The starting design was a 126-residue nanobody directed at a bacterial Sel1 repeat family protein. Every structure and every change in binding described here came from computational prediction, not measurement.

Target sequence: MTKKLLCFVFLTVSIFANAQNRYDTPANATFTNTYVPMTHEEMMLRAAAEVYREKRAREDFDKYSRTAYEYLQKKQIGYFTSYANAALSTGYYNSQLYYNLGISYYLSGQKRKGKKFLKKALKKGFLEANRALFAIKKKEILSYSWFIY

Starting nanobody: QVQLVESGGGLVQAGGSLRLSCAVSGRISSGDIMGWFRQAPGKEREFVATILASDGDTLYADSVKGRFTISRDTAKNMVFLQMNSLKIEDTALYYCAVLKIRRGPGGQIPPSDEYWGQGTQVTVSS

Predicted complex (target, then binder):
């Protein structure tokens, strides 16, 4: 009886510690309510669903990014931009993708948006964005050769 | 081939000022970029300010614009960061860096030509 309860409390504390960043847990639920099967099982199912959703989002980001760069290699910048934005819509990012989106928007004539993405890349440690921003300040003409992939 | 030594960090109260110095050993070419980056505990390293070796033009992070000034002494091969109106959120390890001119733009990831110092701690207290 007591060993079962200690094991259950230990498992629920571990789950709550991992999920503490997502939602609050009622204080009164911890003392006498730990054996409500629907609540514990529901928490486990929600945690598993969240992990699966996050895995799907990361896989989609990788897939869209790869597709975007395949189009970039073919010099199809419009398709690159579409798939790069699809990758960003997953909630994942990397600084190189921000950089190349910045170059893409700048070449398309959306210069303010292009600079905004280059600043995002630089803020995230993509130092080549510094070189691009200086080139823009110097009014150099950017070209396809500025993409990095 | 390039060595960087930062100095001038320390403890300062909010609203105060500090001046960071970076002694650069080695050759700096006209296409090179020099600057300052910072890293707070548990955060990614972030851009602060850079200066272009060819003409001294500068770029600043939005969070420091108007408060920080980057400058260079070419004769002494030094880079400075004047930090005014310091805020608690400016607390970080500050790195001097040199980005050498890229030798093969476009298409592929270039070789790393980044040189970094060891960093100097800046702590802003309330």
């Amino acid at each position: 009886m007591t060993k079962k309860l200690l094991c259950f409390v230990f498992l629920t504390v571990s789950i709550f510690a991992n999920a503490q960043n997502r939602y609050d847990t009622p204080a009164n639920a911890t003392f006498t309510n730990t054996y409500v099967p629907m609540t514990h099982e529901e928490m486990m199912l929600r945690a598993a669903a969240e992990v699966y959703r996050e895995k799907r989002a990361r896989e989609d980001f990788d897939k869209y990014s790869r597709t975007a760069y395949e189009y970039l290699q073919k010099k199809q910048i419009g398709y690159f931009t579409s798939y790069a934005n699809a990758a960003l819509s997953t909630g994942y990012y990397n600084s190189q993708l921000y950089y190349n989106l910045g170059i893409s928007y700048y070449l398309s004539g959306q210069k303010r948006k292009g600079k905004k993405f280059l600043k995002k890349a630089l803020k995230k440690g993509f130092l080549e964005a510094n070189r691009a921003l200086f080139a823009i300040k110097k009014k150099e003409i950017l070209s396809y050769s500025w993409f990095i992939y | 081939q390039v060595q960087l030594v930062e100095s001038g960090g320390g403890l300062v109260q909010a609203g105060g000022s500090l001046r960071l110095s970076c002694a650069v050993s080695g050759r700096i070419s006209s296409g090179d970029i020099m600057g300052w980056f910072r890293q707070a505990p548990g955060k990614e390293r972030e851009f602060v300010a850079t200066i272009l070796a060819s003409d001294g033009d500068t770029l600043y992070a939005d969070s420091v614009k108007g408060r920080f000034t980057i400058s260079r002494d070419t004769a002494k091969n030094m880079v400075f960061l004047q930090m005014n109106s310091l805020k608690i959120e400016d607390t970080a390890l500050y790195y001097c860096a040199v980005l050498k001119i890229r030798r093969g733009p476009g298409g592929q990831i270039p070789p790393s030509d980044e040189y970094w110092g060891q960093g100097t701690q800046v702590t802003v207290s309330s």

Residues are numbered sequentially along each chain, not by an antibody scheme. The nanobody sat against a mostly helical surface. Its framework residues Phe37 and Trp116, with Leu99 and Glu114 of CDR3, surrounded target Leu127, while its Phe47 rested on target Leu122. Ile33 of CDR1 and Leu52 and Leu59 of CDR2 gathered around target Phe134. Nearby, binder Thr50 hydrogen-bonded to target Asn130, binder Asp55 and Asp57 formed salt bridges with target Lys138, and Asp57 also paired with target Lys137. Farther along CDR3, Ile109 reached target Ile148.

## Variant 1: positions 101 and 109

Our model suggested that mutating isoleucine 101 to valine and isoleucine 109 to valine enhanced recognition of the target. Ile101 had only grazed target Arg131, whereas Val101 packed against it. Position 109 traded its contact with target Ile148 for a backbone-to-backbone hydrogen bond with target Ser145. The shorter side chains may have let CDR3 settle closer, though neither was tested alone. This variant became the current lead.

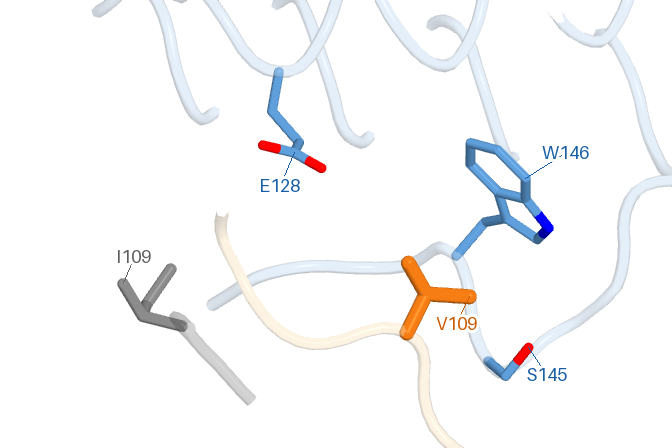
Isoleucine 109 to valine near target Glu128, Ser145 and Trp146, with the old binder overlaid on the new pose, the old side chain gray, the new one orange and target residues blue. Each close-up shows one of several predicted models, with close polar atoms joined by dashes; only those that persist from model to model count as bonds in the text.

## Variant 2: positions 57, 99 and 114

Introduced together, aspartate 57 to glutamine, leucine 99 to isoleucine and glutamate 114 to proline severely compromised predicted affinity. The complex could not be modelled reliably. Neutral glutamine cannot reproduce the salt bridges from Asp57 to target Lys137 and Lys138, and the other mutations altered residues lying against target Leu127. Any of them could have been responsible, and none was kept.

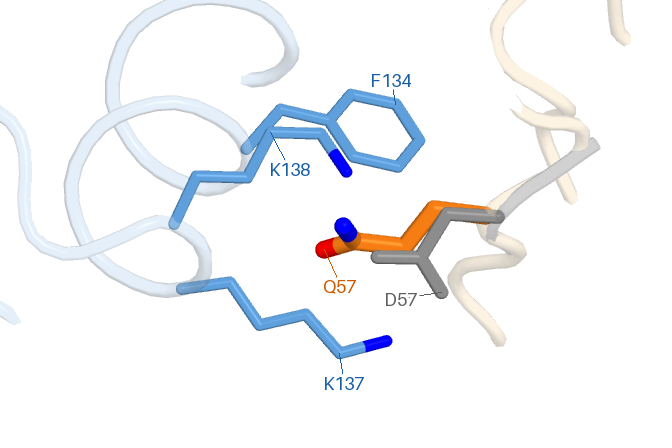
Aspartate 57 to glutamine, overlaid on the earlier pose, with target Phe134, Lys137 and Lys138.

## Variant 3: positions 109 and 114

Once valine 109 to tyrosine and glutamate 114 to tryptophan were made, the modelled interaction was undermined. Tyr109 lay against target Glu128, Arg131 and Ile148 in place of the backbone bond to Ser145. Trp114 still touched target Leu127, but binder Leu99 no longer did, suggesting that the bulky rings displaced useful packing. The current lead stood.

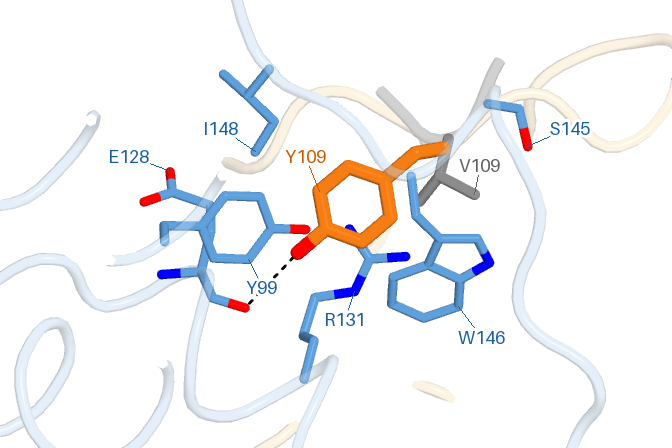
Valine 109 to tyrosine among target Tyr99, Glu128, Arg131, Ser145, Trp146 and Ile148, with the old binder overlaid on the new pose.

## Variant 4: positions 59, 99 and 111

Against the current lead, leucine 59 to valine, leucine 99 to glycine and proline 111 to aspartate likely lost heavily on predicted binding. No dependable pose emerged, and the set was dropped. Leu59 had covered target Leu133 and Phe134, and Leu99 target Leu127, so shrinking them probably removed hydrophobic contact. Asp111 also put a negative charge where proline had brushed target Glu128 and Ile148.

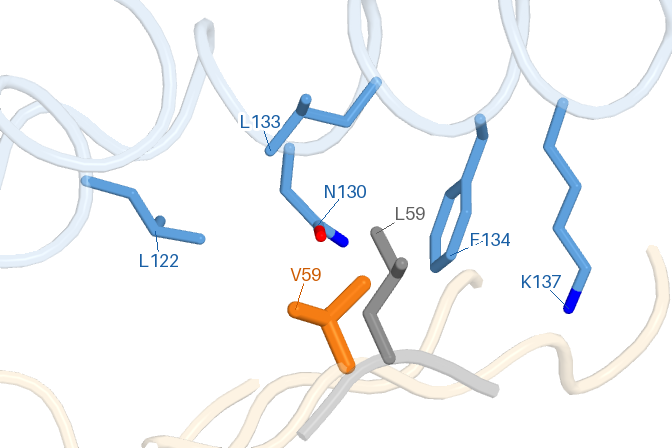
Leucine 59 to valine, with target Leu122, Asn130, Leu133, Phe134 and Lys137.

## Variant 5: position 31

Our model suggested that glycine 31 to lysine enhanced recognition of the target. The contacts did not explain this: the backbone of Gly31 had hydrogen-bonded to target Arg131, while Lys31 found no consistent partner. Replacing a flexible glycine might have steadied CDR1. Lys31 was carried into the new lead.

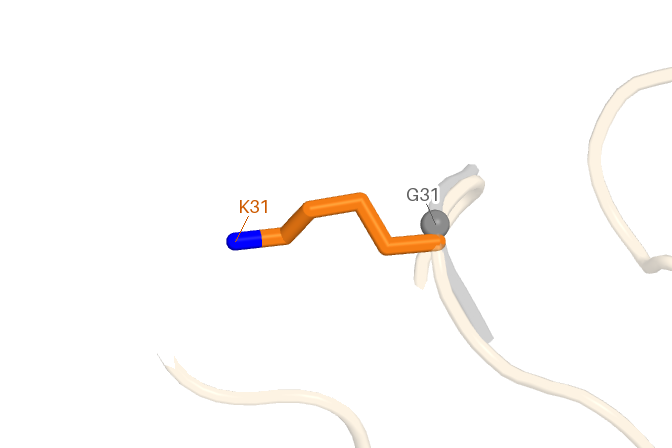
Glycine 31 to lysine, with no target residue near enough to be drawn.

## Variant 6: positions 29, 109 and 114

Introduced into the binder, serine 29 to phenylalanine, valine 109 to proline and glutamate 114 to serine compromised predicted affinity. Position 29 made no lasting contact before or after. Val109 had no regular partner in the current lead, and Pro109 only skimmed target Ile148 and Tyr149. The likelier costs were that short Ser114 scarcely reached target Leu127 and that binder Ser112 lost its hydrogen bond to target Glu128. The variant was set aside.

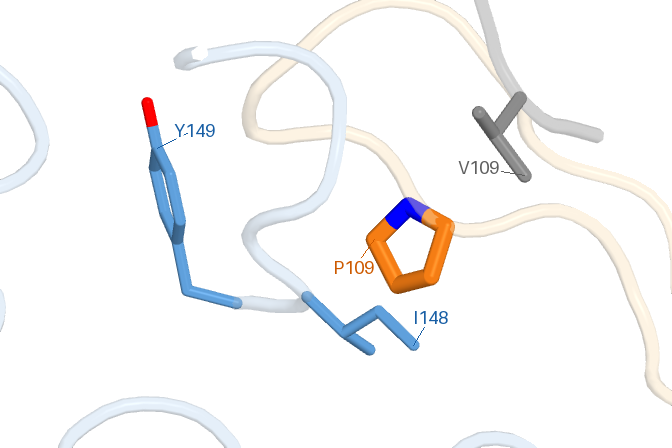
Valine 109 to proline near target Ile148 and Tyr149, with the old binder overlaid on the new pose.

## Variant 7: position 110

Once proline 110 to glutamate was made, the predicted interaction was badly undermined, and the nanobody could not be placed with confidence. Pro110 had no persistent target contact, so lost packing was not an evident cause. Its ring may have held CDR3 in shape, or the added charge may have been poorly tolerated. Proline stayed.

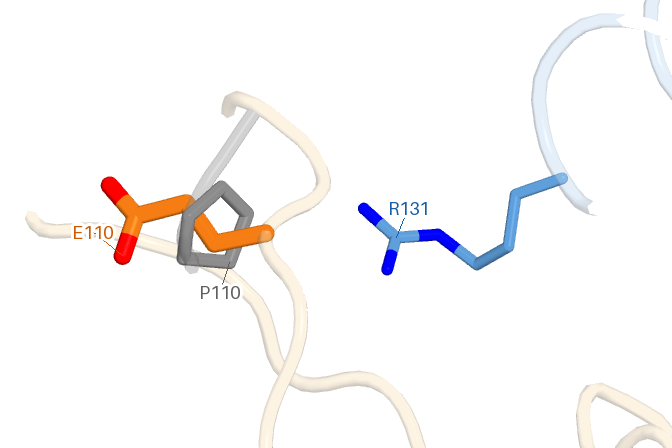
Proline 110 to glutamate, with target Arg131.

## Variant 8: positions 102 and 109

Against the current lead, arginine 102 to glycine with valine 109 to proline likely lost on predicted binding. Neither residue at 102 held a target contact, and Pro109 gained only glancing ones with target Glu128 and Ile148. The interface offered no clear reason, although glycine could have loosened the loop. Neither mutation was adopted.

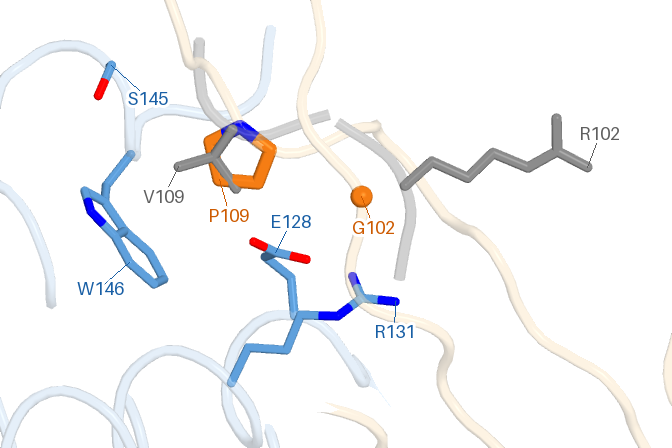
Valine 109 to proline and arginine 102 to glycine, with target Glu128, Arg131, Ser145 and Trp146.

## Variant 9: positions 109 and 114

Our model suggested that valine 109 to proline with glutamate 114 to serine hindered recognition of the target. This was variant 6 without Phe29, so phenylalanine was not needed to produce a loss. Position 109 stayed free of stable contacts, and Ser114 again all but lost target Leu127. Glutamate's methylene groups probably supplied packing that serine could not. The current lead was retained.

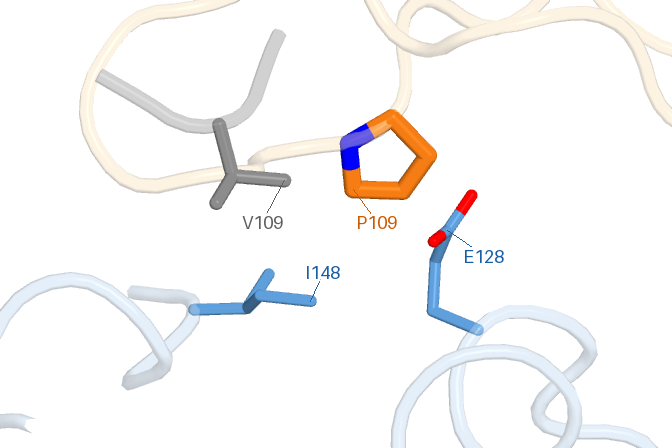
Valine 109 to proline near target Glu128 and Ile148, with the old binder overlaid on the new pose.

## Variant 10: positions 33 and 52

Introduced as a pair, isoleucine 33 to leucine and leucine 52 to threonine sharply compromised predicted affinity. Yet Leu33 still met target Asn130, Arg131 and Phe134, Thr52 still met Phe134, and binder Asp57 added packing on target Lys137. With no partner lost, the cause was unclear. Altered branching at 33 or a smaller, more polar residue at 52 may have fitted the aromatic ring less well. Both were discarded.

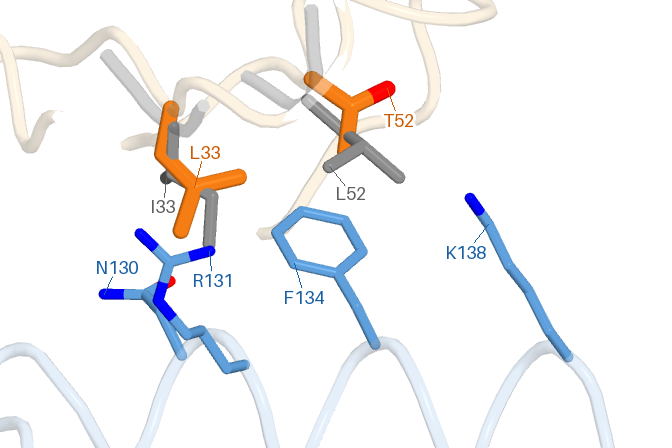
Isoleucine 33 to leucine and leucine 52 to threonine, with target Asn130, Arg131, Phe134 and Lys138.

## Variant 11: positions 99 and 109

Once leucine 99 to isoleucine and valine 109 to isoleucine were made, the computed interaction was undermined. Leu99 had touched both target Leu127 and Arg131, but Ile99 kept only Leu127. Position 109 had no settled contact either way, which pointed tentatively to the shape of residue 99, since isoleucine branches nearer the backbone. The current lead was unchanged.

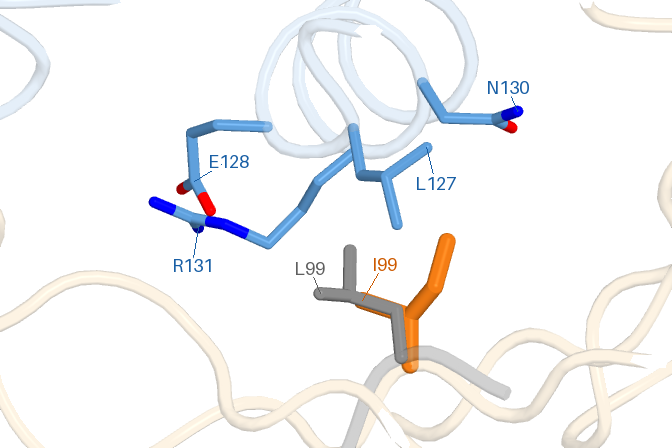
Leucine 99 to isoleucine, with target Leu127, Glu128, Asn130 and Arg131.

## Variant 12: positions 33 and 112

Against the current lead, isoleucine 33 to valine with serine 112 to asparagine likely lost by a wide margin on predicted binding. Asn112 preserved the hydrogen bond to target Glu128, but Val33 retained only target Phe134, giving up Asn130 and Arg131. Binder Asp57 gained packing on target Lys138. Binder Arg103 bonded to the backbone of target Ser145 but also approached the like-charged target Arg131. Reduced packing and repulsion may both have contributed, and the pair was dropped.

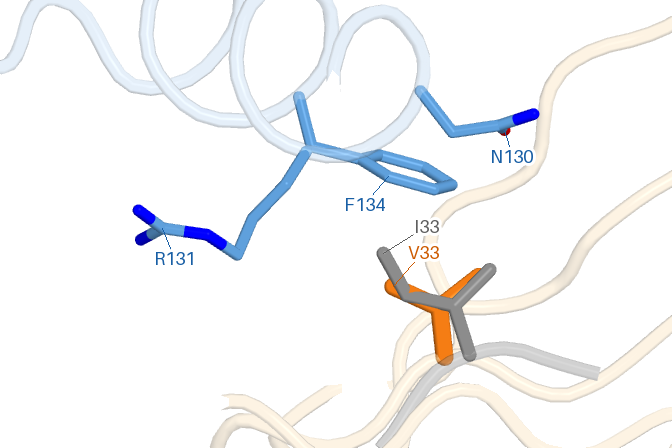
Isoleucine 33 to valine, with target Asn130, Arg131 and Phe134.

## Variant 13: positions 29, 97 and 109

Our model suggested that serine 29 to phenylalanine, alanine 97 to valine and valine 109 to proline together enhanced recognition of the target. Val97 reached target Leu127, which alanine had not, although binder Trp116 lost that contact. Phe29 remained unengaged, and Pro109 lightly touched target Arg131 and Ser145. Elsewhere in CDR3, the Gln108 backbone bonded to target Arg131, and Pro110 settled against target Glu128 and Trp146.

Phe29 and Pro109 had both appeared in losing variants, making Val97 a plausible contributor, but it was never isolated. All three mutations entered the new lead.

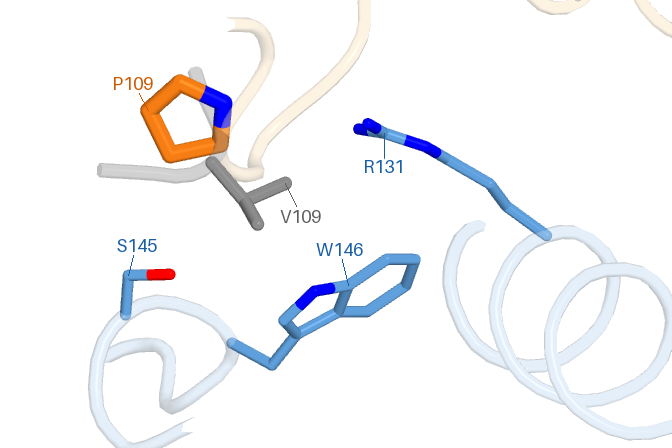
Valine 109 to proline, with target Arg131, Ser145 and Trp146.

## Variant 14: positions 31 and 114

Introduced into the binder, lysine 31 to arginine and glutamate 114 to phenylalanine greatly compromised predicted affinity. In the current lead, Lys31 formed a salt bridge with target Glu140, which Arg31 did not keep. Phe114 packed on target Glu128 as well as Leu127, binder Glu44 paired with target Lys124, and binder Pro109 met target Trp146. These gains apparently failed to offset the losses, which included binder Leu52 on target Lys138, Gln108 on Arg131 and Pro110 on Glu128. Neither mutation was kept.

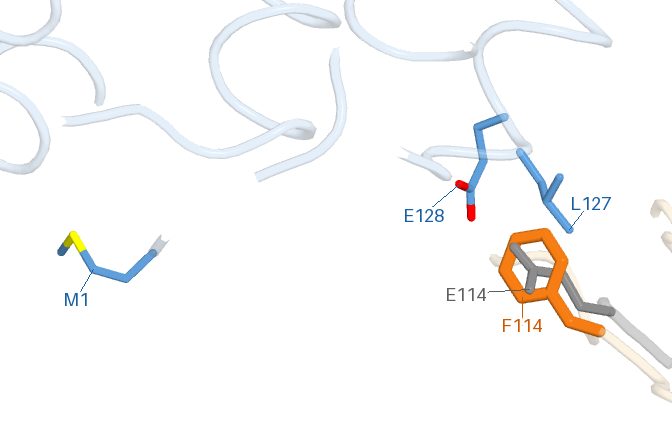
Glutamate 114 to phenylalanine, with target Met1, Leu127 and Glu128.

## Variant 15: positions 50 and 57

Once threonine 50 to isoleucine and aspartate 57 to serine were made, the predicted interaction was severely undermined, leaving no trustworthy pose. Isoleucine lacks the hydroxyl suited to bonding with target Asn130, and serine lacks the charge that paired with target Lys137 and Lys138. Either loss could have mattered, so both original residues remained.

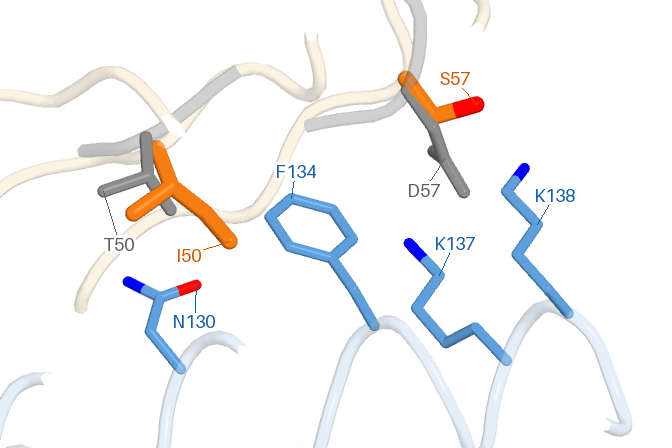
Threonine 50 to isoleucine and aspartate 57 to serine, overlaid on the earlier pose, with target Asn130, Phe134, Lys137 and Lys138.

## Variant 16: position 33

Against the current lead, isoleucine 33 to proline likely lost heavily on predicted binding, and its placement was uncertain. Ile33 had lain against target Arg131 and Phe134. Proline reaches less far and may also have distorted the backbone. With the leucine and valine variants, this suggested a site sensitive to both size and shape. Isoleucine was retained.

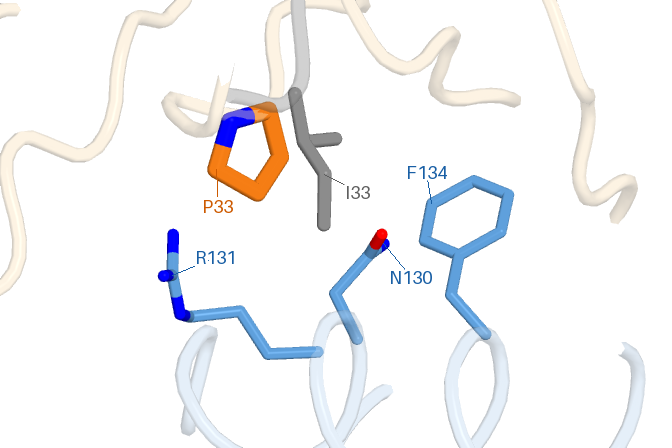
Isoleucine 33 to proline, with target Asn130, Arg131 and Phe134.

## Variant 17: position 99

Our model suggested that leucine 99 to asparagine strongly hindered recognition of the target. Asn99 still touched target Leu127 and added hydrogen bonds to target Arg131. Binder Lys31 also gained a backbone bond to Arg131, and binder Glu44 a salt bridge to target Lys124. However, binder Gln108 and Ser112 lost their backbone bonds to target Arg131 and Glu128, respectively, and binder Pro110 left target Ile148. A polar amide beside Leu127 was probably a poor substitute for leucine and may have shifted CDR3. It was not adopted.

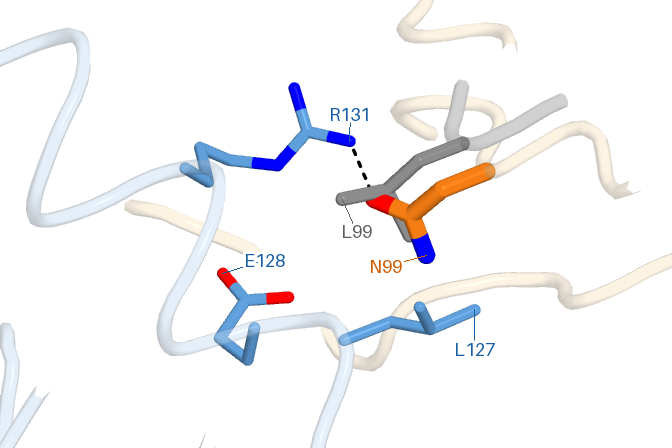
Leucine 99 to asparagine, with target Leu127, Glu128 and Arg131.

## The resulting design

Variant 13 was the best design overall, differing from the start by Phe29, Lys31, Val97, Val101 and Pro109. It was predicted to bind far better than the starting nanobody, although its modelled interface was only moderately confident.

Final nanobody: QVQLVESGGGLVQAGGSLRLSCAVSGRIFSKDIMGWFRQAPGKEREFVATILASDGDTLYADSVKGRFTISRDTAKNMVFLQMNSLKIEDTALYYCVVLKVRRGPGGQPPPSDEYWGQGTQVTVSS

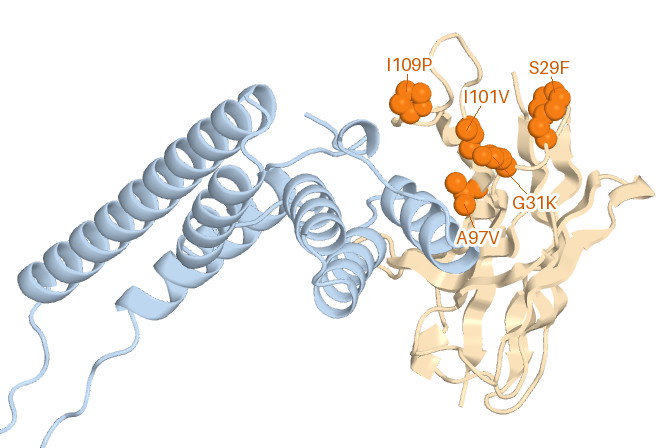
The whole final complex, with the target pale blue, the binder pale orange and side chains that differ from the start shown as orange spheres.

## What the predictions favored

The predictions favored closely fitted packing around target Leu127 and Phe134. Binder Phe37, Val97, Leu99 and the stem of Glu114 served the first, with Phe47 on nearby target Leu122. Binder Ile33, Leu52 and Leu59 served the second. Polar support came from a hydroxyl at binder position 50 for target Asn130, acids at 55 and 57 for the target's Lys137 and Lys138, and lysine at 31 near target Glu140. In CDR3, Val101 and the Gln108 backbone met target Arg131, Ser112 bonded to target Glu128 and Arg131, and Pro110 packed on target Glu128, Trp146 and Ile148.

The clearest mutations to avoid, each tested alone, were proline at binder position 33, asparagine at 99 and glutamate at 110. Evidence from combined mutations also argued against other aliphatic residues at 33 or 99, shrinking 52 or 59, neutralizing 57, and serine, proline or aromatics at 114. New contacts tended not to pay in the model when they came at the expense of the existing fit.